A binder at this site had to cover an extended, largely nonpolar surface while accommodating the charged and polar groups scattered through it. The target was a phage XkdN-like protein, and the binder was a helical minibinder of 63 residues. All structures were computed, and each verdict on binding was a prediction from a scored model of the interface, not a measurement.

Target sequence: MTTSIKDFILKDITSIEETKEIWFPQFKSPFVVRSIGAEEFKKIQDEATITTRNRKTGVSTSKTDGDRLIDLLIAKSVVTPDLSNDELQKAYGTTADAAGTARKMLKAGQYGDLVDEVQKISGFDVDDMVEELKK

Starting binder: SAEMAFKLVRAMLMADVKELIQEHGYSIPEAYQTVRRMMLEQDYGVPRERLLRGLDDFIRRIQ

A model of the two together, with the target as the first chain:
């Protein structure tokens, strides 16, 4: 049996993307979230990370802002509603702040549930990873 | 919140462990030491002690 590199080339590269509807009781329509791929997640991680170099010592330090990481994930993953919609942002007083819009629309626990669901469909569920690796 | 941030950072680092094992042929001890070193060398904006315990728990669970 000969393995070909073409076996790893998807006919539709977007076929990996998954979506999920999430219903919250205060709304008549569901949120829809999409999965975040590995390359996109690394960009989100980089955007949430600040590297500071001390010019006198030459020492560099990196710090990832966990709250910003969460907000970027939500801003990039929520397809419905459009968190960047001007009418929506005006209604919640969160102009130019997609994640802030979601935080104003949801209770703290609901925002957490949204994050958990995005992680799950994006392959960042720790319990699922354990099961995959126990083989 | 602090709990949400921790969970996301933990998941990110455990995905690194998985990638090392599955895509780069690392043994479990090799992946453990690599990610543990990352946790000691970088500030992820969450308590390092919690991350280290999370790594230990993850490694225990996959054996």
């Amino acid at each position: 049996m000969t393995t070909s590199i073409k076996d790893f080339i998807l006919k539709d590269i977007t076929s990996i993307e998954e979506t999920k509807e999430i219903w919250f009781p205060q709304f008549k329509s569901p949120f829809v979230v999409r999965s975040i791929g590995a390359e996109e997640f690394k960009k989100i991680q980089d955007e949430a990370t600040i590297t500071t170099r001390n010019r006198k010592t030459g020492v560099s330090t990196s710090k990832t802002d966990g709250d910003r990481l969460i907000d970027l994930l939500i801003a990039k993953s929520v397809v419905t509603p459009d968190l960047s919609n001007d009418e929506l942002q005006k209604a919640y007083g969160t102009t130019a702040d997609a994640a802030g819009t979601a935080r104003k629309m949801l209770k703290a626990g609901q925002y957490g549930d949204l994050v958990d669901e995005v992680q799950k469909i994006s392959g960042f569920d720790v319990d699922d990873m354990v099961e995959e690796l126990k083989k | 919140s602090a709990e949400m941030a921790f969970k996301l950072v933990r998941a990110m680092l455990m995905a690194d462990v998985k990638e090392l094992i599955q895509e780069h042929g690392y043994s479990i001890p090799e992946a453990y030491q690599t990610v543990r070193r990352m946790m000691l060398e970088q500030d992820y904006g969450v308590p390092r002690e919690r991350l280290l315990r999370g790594l230990d728990d993850f490694i225990r669970r996959i054996q």

Every change was made in the binder, and each trial was compared with the baseline, the best design up to that point.

## Trial 1

Leu8Phe was predicted to be harmful. In the binder's first helix, Leu8 lay against target Phe41, Leu69, Ile70, Leu73 and Gln119. Phenylalanine met the same residues, so the contacts alone did not explain the decline.

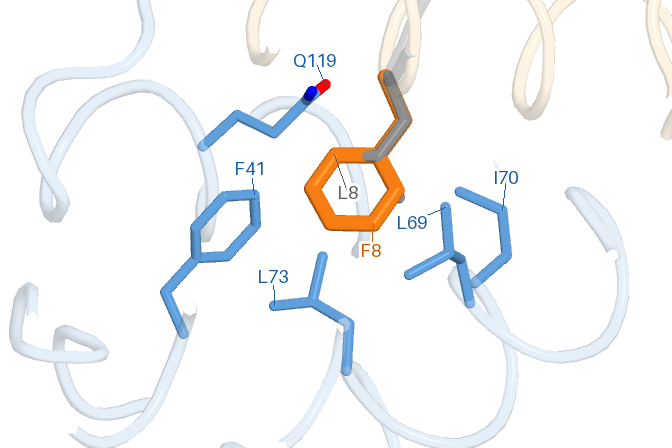
Leu8Phe beside target Phe41, Leu69, Ile70, Leu73 and Gln119, with the old side chain gray, the new one orange and the target blue. Dashes in these pictures mark polar contacts in a single prediction; the description keeps to bonds found in a majority of the models.

## Trial 2

Met39Ile left predicted binding essentially unchanged. Neither side chain at this second-helix position made lasting contact with the target, which probably explained the tolerance. The baseline kept methionine.

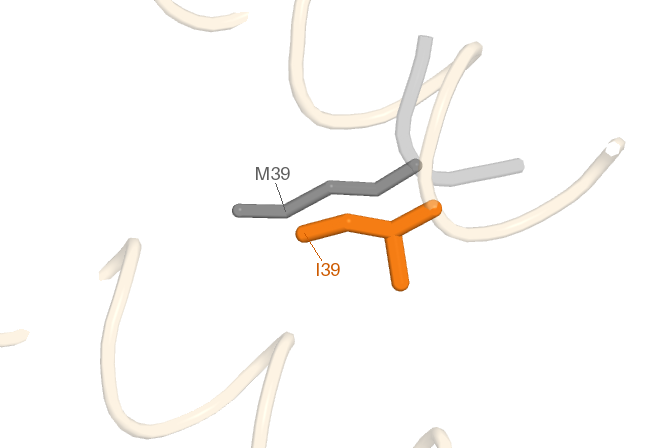
Met39Ile, with no target residue near enough to be drawn.

## Trial 3

Ala2Asn + Ala11Gly ranked better and became the baseline. Binder position 2 had no stable contact before or after. Ala11 had rested on target Phe124, whereas glycine only grazed Phe124, Val126 and Met129.

Along the same helix, binder Met4, Arg10 and Met14 gained contacts with target Ile70, Val126 and Met129, respectively, although binder Asp43 lost a backbone hydrogen bond with target Ser62. Removing the methyl group may have let the helix settle closer, but neither change was tested alone.

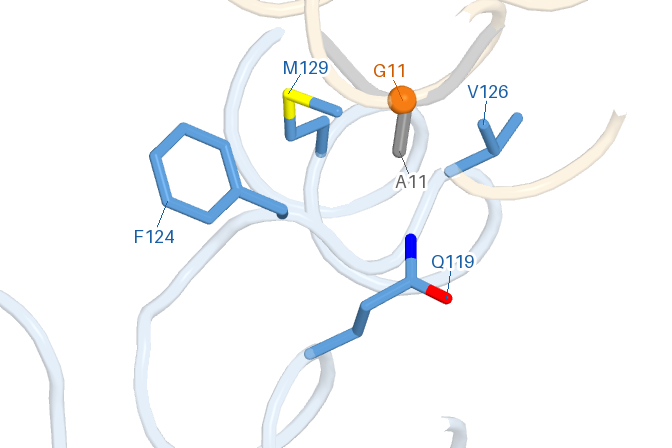
Ala11Gly with target Gln119, Phe124, Val126 and Met129.

## Trial 4

Gln22Ile + Tyr44His + Phe58Ile greatly reduced predicted binding. Binder position 22 still met target Leu133, and loop position 44 remained peripheral. In the third helix, Phe58 had spanned target Val126, Met129, Val130 and Leu133, but isoleucine reached only Val126. Poorer coverage of this hydrophobic patch seemed the likeliest cause, despite some new contacts elsewhere, although the changes were not separated.

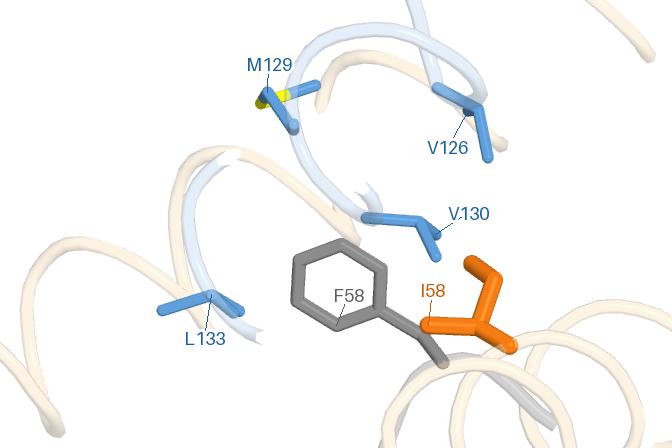
Phe58Ile with target Val126, Met129, Val130 and Leu133.

## Trial 5

Leu8Ile + Asp43Thr was inferior by the score. Isoleucine, which branches nearer the backbone, lost target Phe41 and picked up Val115. In the binder's loop, threonine kept the backbone hydrogen bond with target Thr64 but no longer lay against Lys63. Either loss could have mattered.

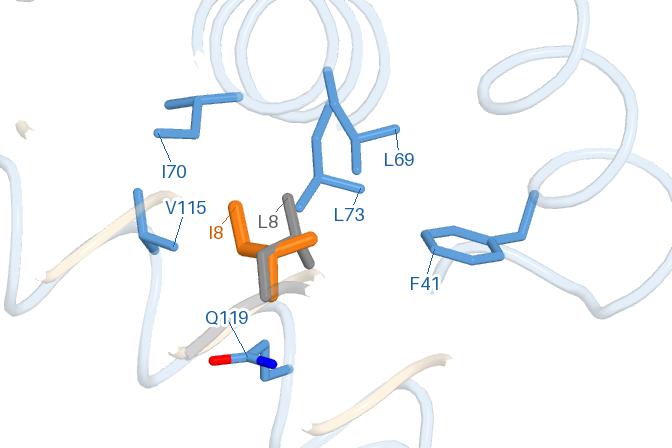
Leu8Ile with target Phe41, Leu69, Ile70, Leu73, Val115 and Gln119.

## Trial 6

Met12Thr improved predicted binding and was carried forward. This first-helix residue retained target Phe41 and exchanged Gln45 for Phe124. A compact side chain bearing a methyl group plausibly suited these aromatic rings better than long, flexible methionine did.

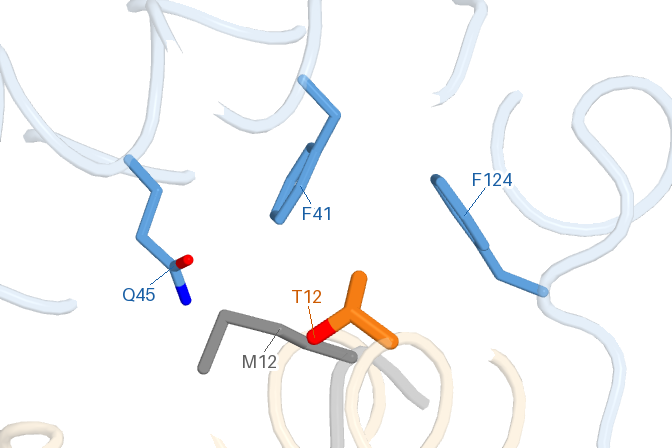
Met12Thr with target Phe41, Gln45 and Phe124.

## Trial 7

Met4Asn + Leu8Arg ranked far worse, and the binder could not be placed reliably on the target. In the baseline, Met4 had covered target Ile70, Tyr111, Gly112 and Val115, next to the mostly nonpolar pocket holding binder Leu8. Burying an amide and a positive charge there was probably costly, though their separate effects were unknown.

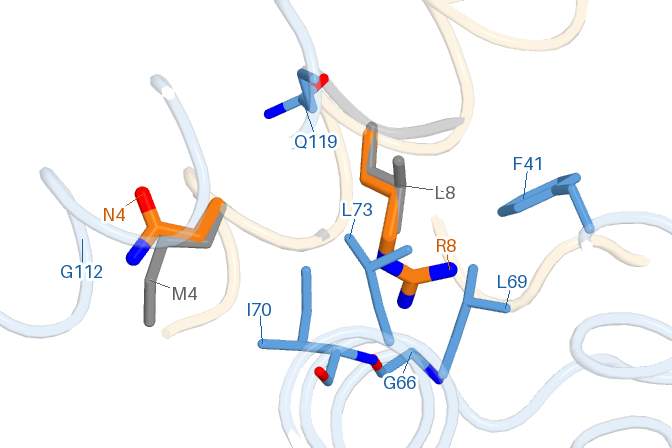
Met4Asn + Leu8Arg laid onto the earlier design's pose, near target Phe41, Ile70, Leu73 and Gly112.

## Trial 8

Phe58Leu + Arg61Val was expected to be a weaker binder. Leucine kept target Val126 and Val130 but lost Met129 and Leu133. Valine preserved the contact of position 61 with target Val130 but could not replace the salt bridge to Asp127. Binder Ile21 took over from Gln22 against target Leu133, and binder Gln42 gained a hydrogen bond to target Thr64, apparently without making up the difference.

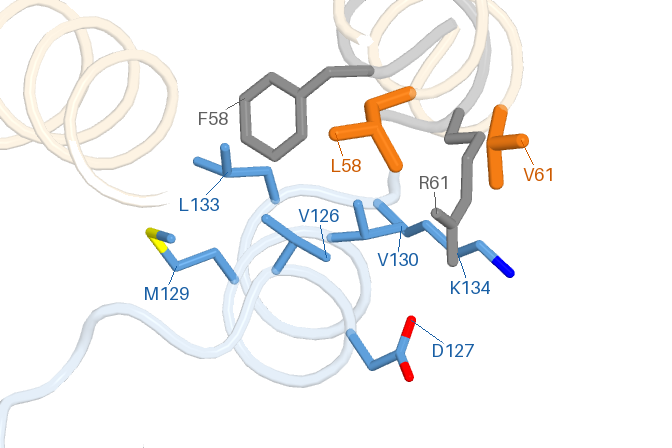
Phe58Leu + Arg61Val with target Val126, Asp127, Met129, Val130 and Leu133.

## Trial 9

Leu8Glu was predicted to be very harmful, and no trustworthy bound arrangement emerged. This single change isolated position 8. A carboxylate among target Phe41, Leu69, Ile70 and Leu73 would presumably have had to shed its water with no countercharge in return.

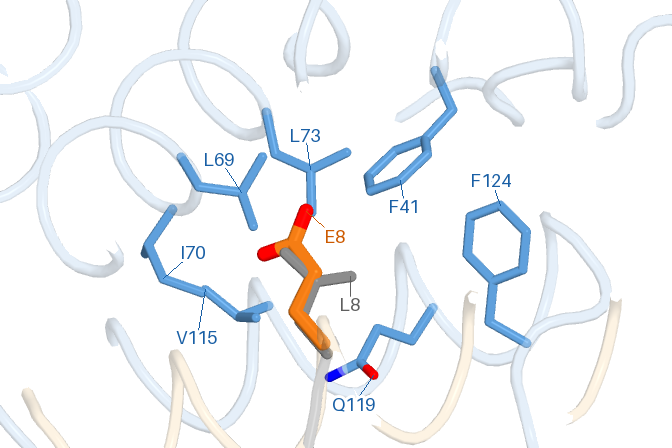
Leu8Glu laid onto the earlier design's pose, among target Phe41, Leu69, Ile70 and Leu73.

## Trial 10

With Ile21Tyr + Phe58Gln, predicted binding was sharply reduced, and the model of the complex became too uncertain to assign contacts. Binder Ile21 had only brushed target Leu133, whereas binder Phe58 had covered the adjoining nonpolar patch. Replacing that ring with a polar amide was the more likely cause, although the bulkier tyrosine could have contributed.

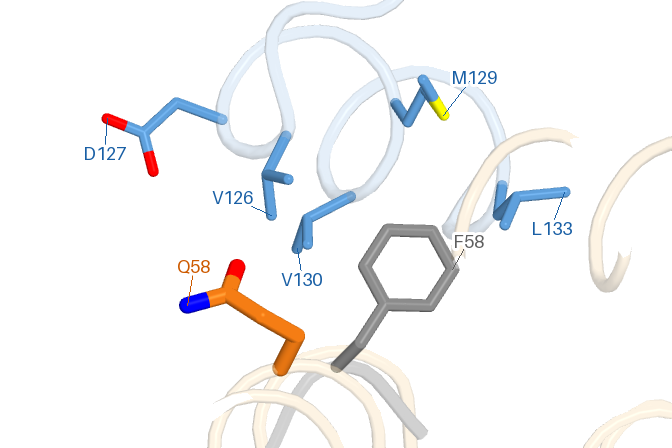
Phe58Gln with target Val126, Asp127, Met129, Val130 and Leu133.

## Trial 11

Ala15Leu + Gln42Asn was far inferior by the score. In the first helix, leucine kept target Met129 and added Phe124, while the loop change removed only a glancing contact with target Thr64. These differences did not account for so large a decline, though crowding by leucine was one possibility.

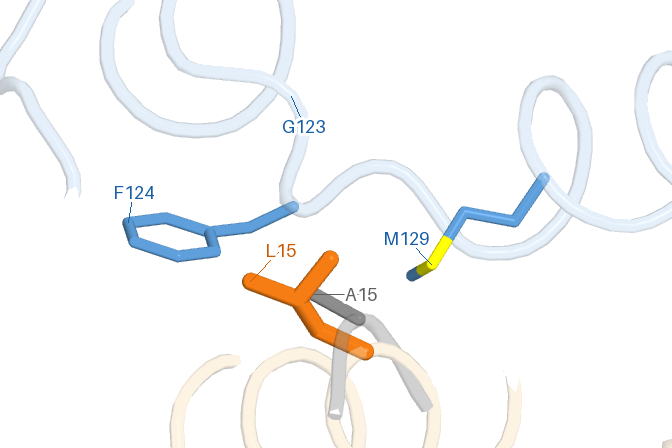
Ala15Leu with target Gly123, Phe124 and Met129.

## Trial 12

Gly11Ser + Asp43Gln ranked far worse. Serine leaned on target Phe124 and hydrogen-bonded to its backbone, but binder Arg10 and Thr12 lost target Val126 and Phe124, respectively. The backbone of binder Leu8 also lost a hydrogen bond to target Gln119. In the loop, glutamine stayed against target Lys63 but gave up the backbone pairing with Thr64. A shifted helix, a loosened loop or both may have outweighed the new bond.

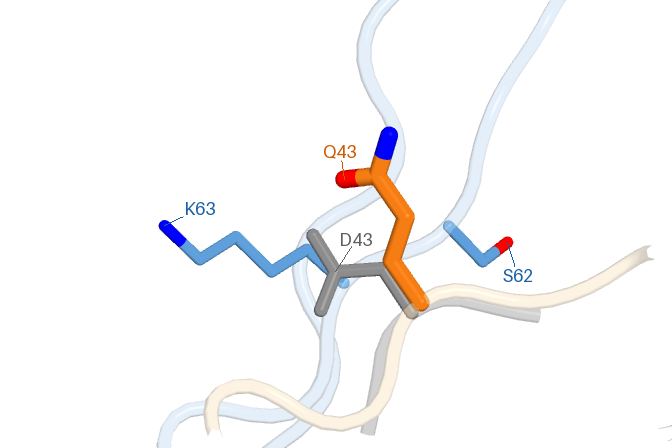
Asp43Gln with target Ser62 and Lys63.

## Trial 13

Gly11Tyr + Ala15Leu reduced predicted binding. Tyrosine reached target Phe41, Phe124, Asp125 and Met129, leucine stayed on Met129, and binder Asp16 gained a salt bridge with target Lys42. Nearer the start of the helix, however, binder Met4 lost target Tyr111, binder Lys7 lost its salt bridge with target Asp116, and binder Leu8 lost its bond to target Gln119. The added bulk appeared to redistribute contacts, with the gains only partly offsetting the losses.

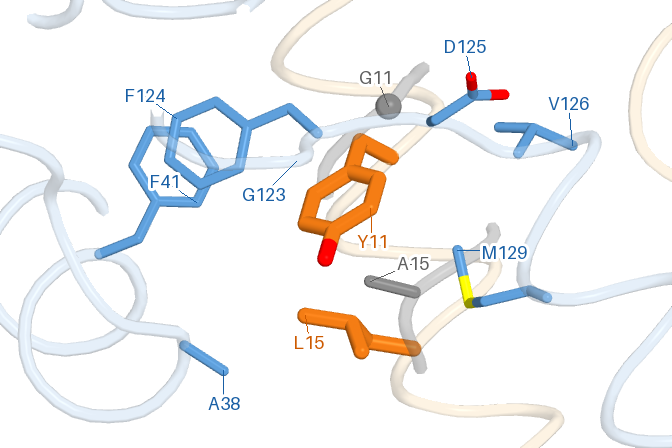
Gly11Tyr + Ala15Leu with target Phe41, Phe124, Asp125 and Met129.

## Trial 14

Phe58Arg was expected to be a much weaker binder and yielded no dependable complex. Made alone, this change showed that position 58 was sensitive in its own right. Together with the isoleucine, leucine and glutamine variants, it suggested that target Val126, Met129, Val130 and Leu133 favored a broad, uncharged hydrophobic partner.

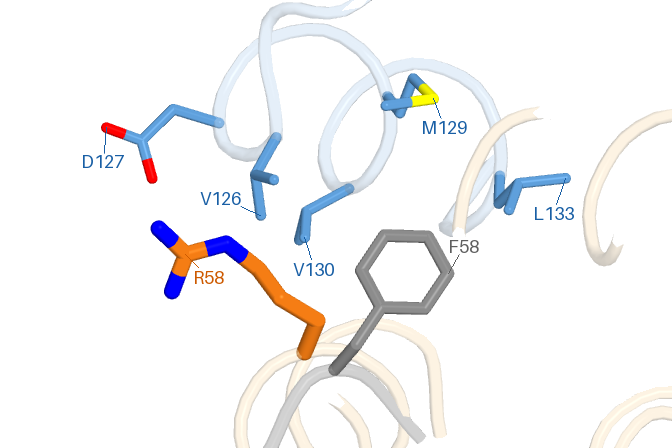
Phe58Arg laid onto the earlier design's pose, beside target Val126, Asp127, Met129, Val130 and Leu133.

## Trial 15

Gly11Ala + Asp57Glu was predicted to be very harmful. Position 57, in the binder's third helix, had no persistent target contact in either form. Alanine rested on target Phe124 again, while binder Leu8, Arg10 and Thr12 lost the same interactions as in the serine variant. This repetition suggested that even a small side chain at position 11 disturbed the seating of the helix, although an indirect effect of Asp57Glu was not excluded.

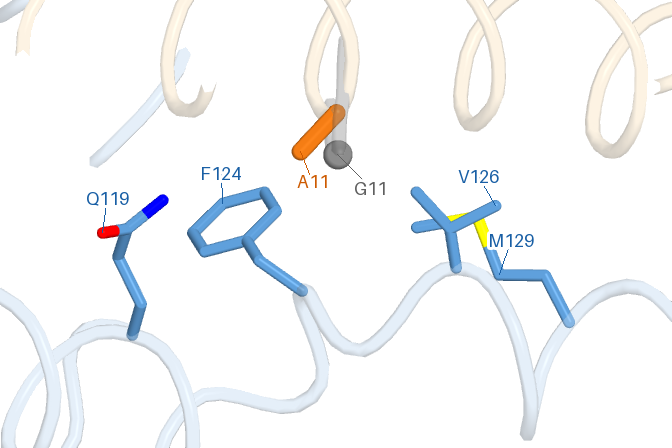
Gly11Ala with target Gln119, Phe124, Val126 and Met129.

## Trial 16

Thr12Asp ranked worse. Aspartate kept target Phe41 but lost Phe124. Binder Met4 also parted from target Tyr111, and the bond from binder Leu8 to target Gln119 disappeared. A charged group probably suited the aromatic surroundings less well than threonine's partly nonpolar side chain.

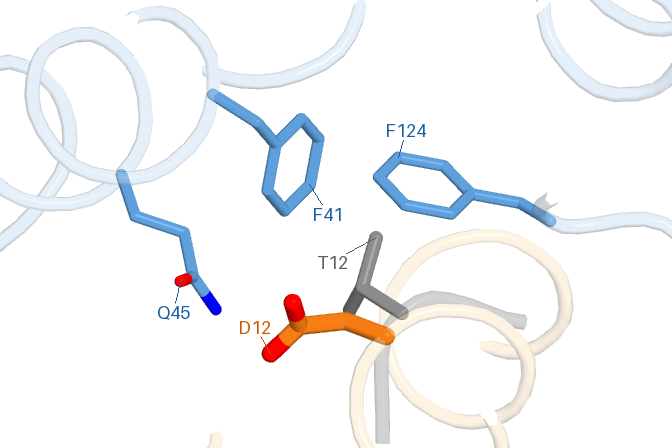
Thr12Asp with target Phe41, Gln45 and Phe124.

## Trial 17

Phe6Leu + Leu8Tyr + Arg10Tyr was superior by the score and became the baseline. Binder position 6 remained without a lasting contact, and position 10 still met target Val126. Tyrosine at position 8 retained target Phe41, Leu73 and Gln119, trading Leu69 and Ile70 for Val118 and Phe124.

The hydrogen bond to target Gln119 now came from the backbone of binder Lys7 instead of residue 8. Binder Ala5 gained target Ile70, and the backbone of binder Asp43 added a hydrogen bond to target Thr64. Tyrosine may have found a fit that phenylalanine missed in trial 1, but the baseline differed and no single change could be credited.

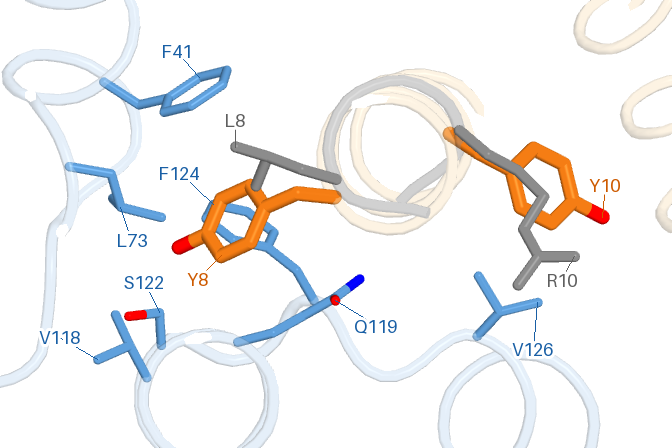
Leu8Tyr + Arg10Tyr with target Phe41, Leu73, Val118, Gln119, Phe124 and Val126.

## Trial 18

Lys7Trp + Gly45Ala greatly reduced predicted binding and left the binder's placement unresolved. Tryptophan could not maintain the salt bridge from Lys7 to target Asp116. Binder Gly45 had paired with the backbone of target Thr64, perhaps in a loop conformation less accessible to alanine. Either change could have been responsible.

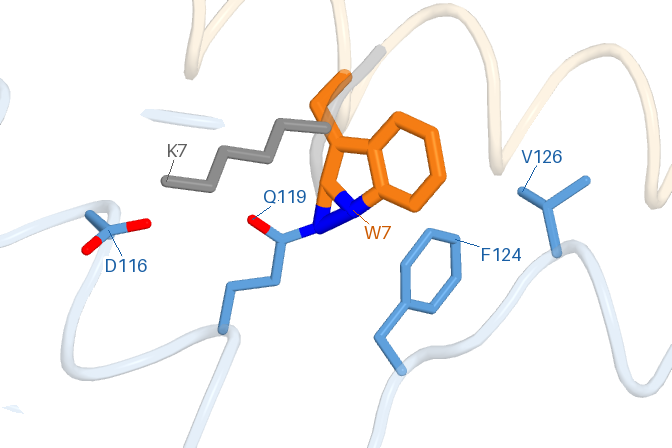
Lys7Trp with target Asp116, Gln119, Phe124 and Val126.

## Final design

The best design came from trial 17 and ranked far better than the start, with a confidently predicted interface. It carried Ala2Asn + Phe6Leu + Leu8Tyr + Arg10Tyr + Ala11Gly + Met12Thr.

Final binder: SNEMALKYVYGTLMADVKELIQEHGYSIPEAYQTVRRMMLEQDYGVPRERLLRGLDDFIRRIQ

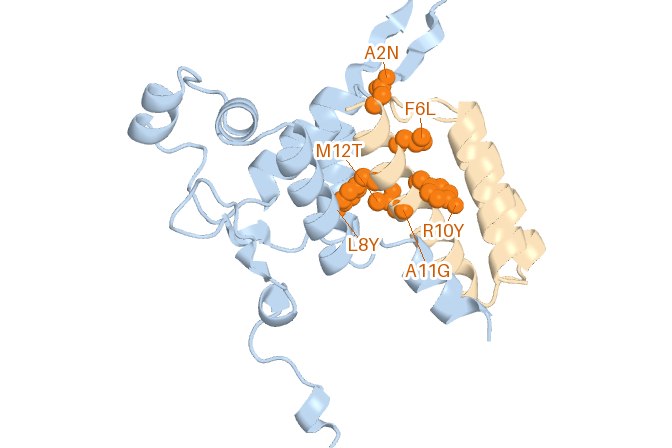
The final complex, with the target pale blue, the binder pale orange and side chains that differ from the start as orange spheres.

## What the predictions favored

The predictions favored uncharged, largely hydrophobic anchors at binder positions 8 and 58. Position 8 took leucine or, alongside other changes, tyrosine against target Phe41 and Leu73. Position 58 did best with phenylalanine across target Val126, Met129, Val130 and Leu133. Small binder residues were preferred opposite target Phe124 and Met129, namely Gly11, Thr12 and Ala15, although only position 12 was tested alone.

The better-ranked designs also retained nonpolar Met4, salt bridges from binder Lys7 and Arg61 to target Asp116 and Asp127, respectively, and backbone pairing of binder Asp43 and Gly45 with target Thr64. The predictions disfavored charge at the anchors or position 12, smaller side chains at position 58, and added bulk at positions 11 and 15, even when that bulk made new contacts.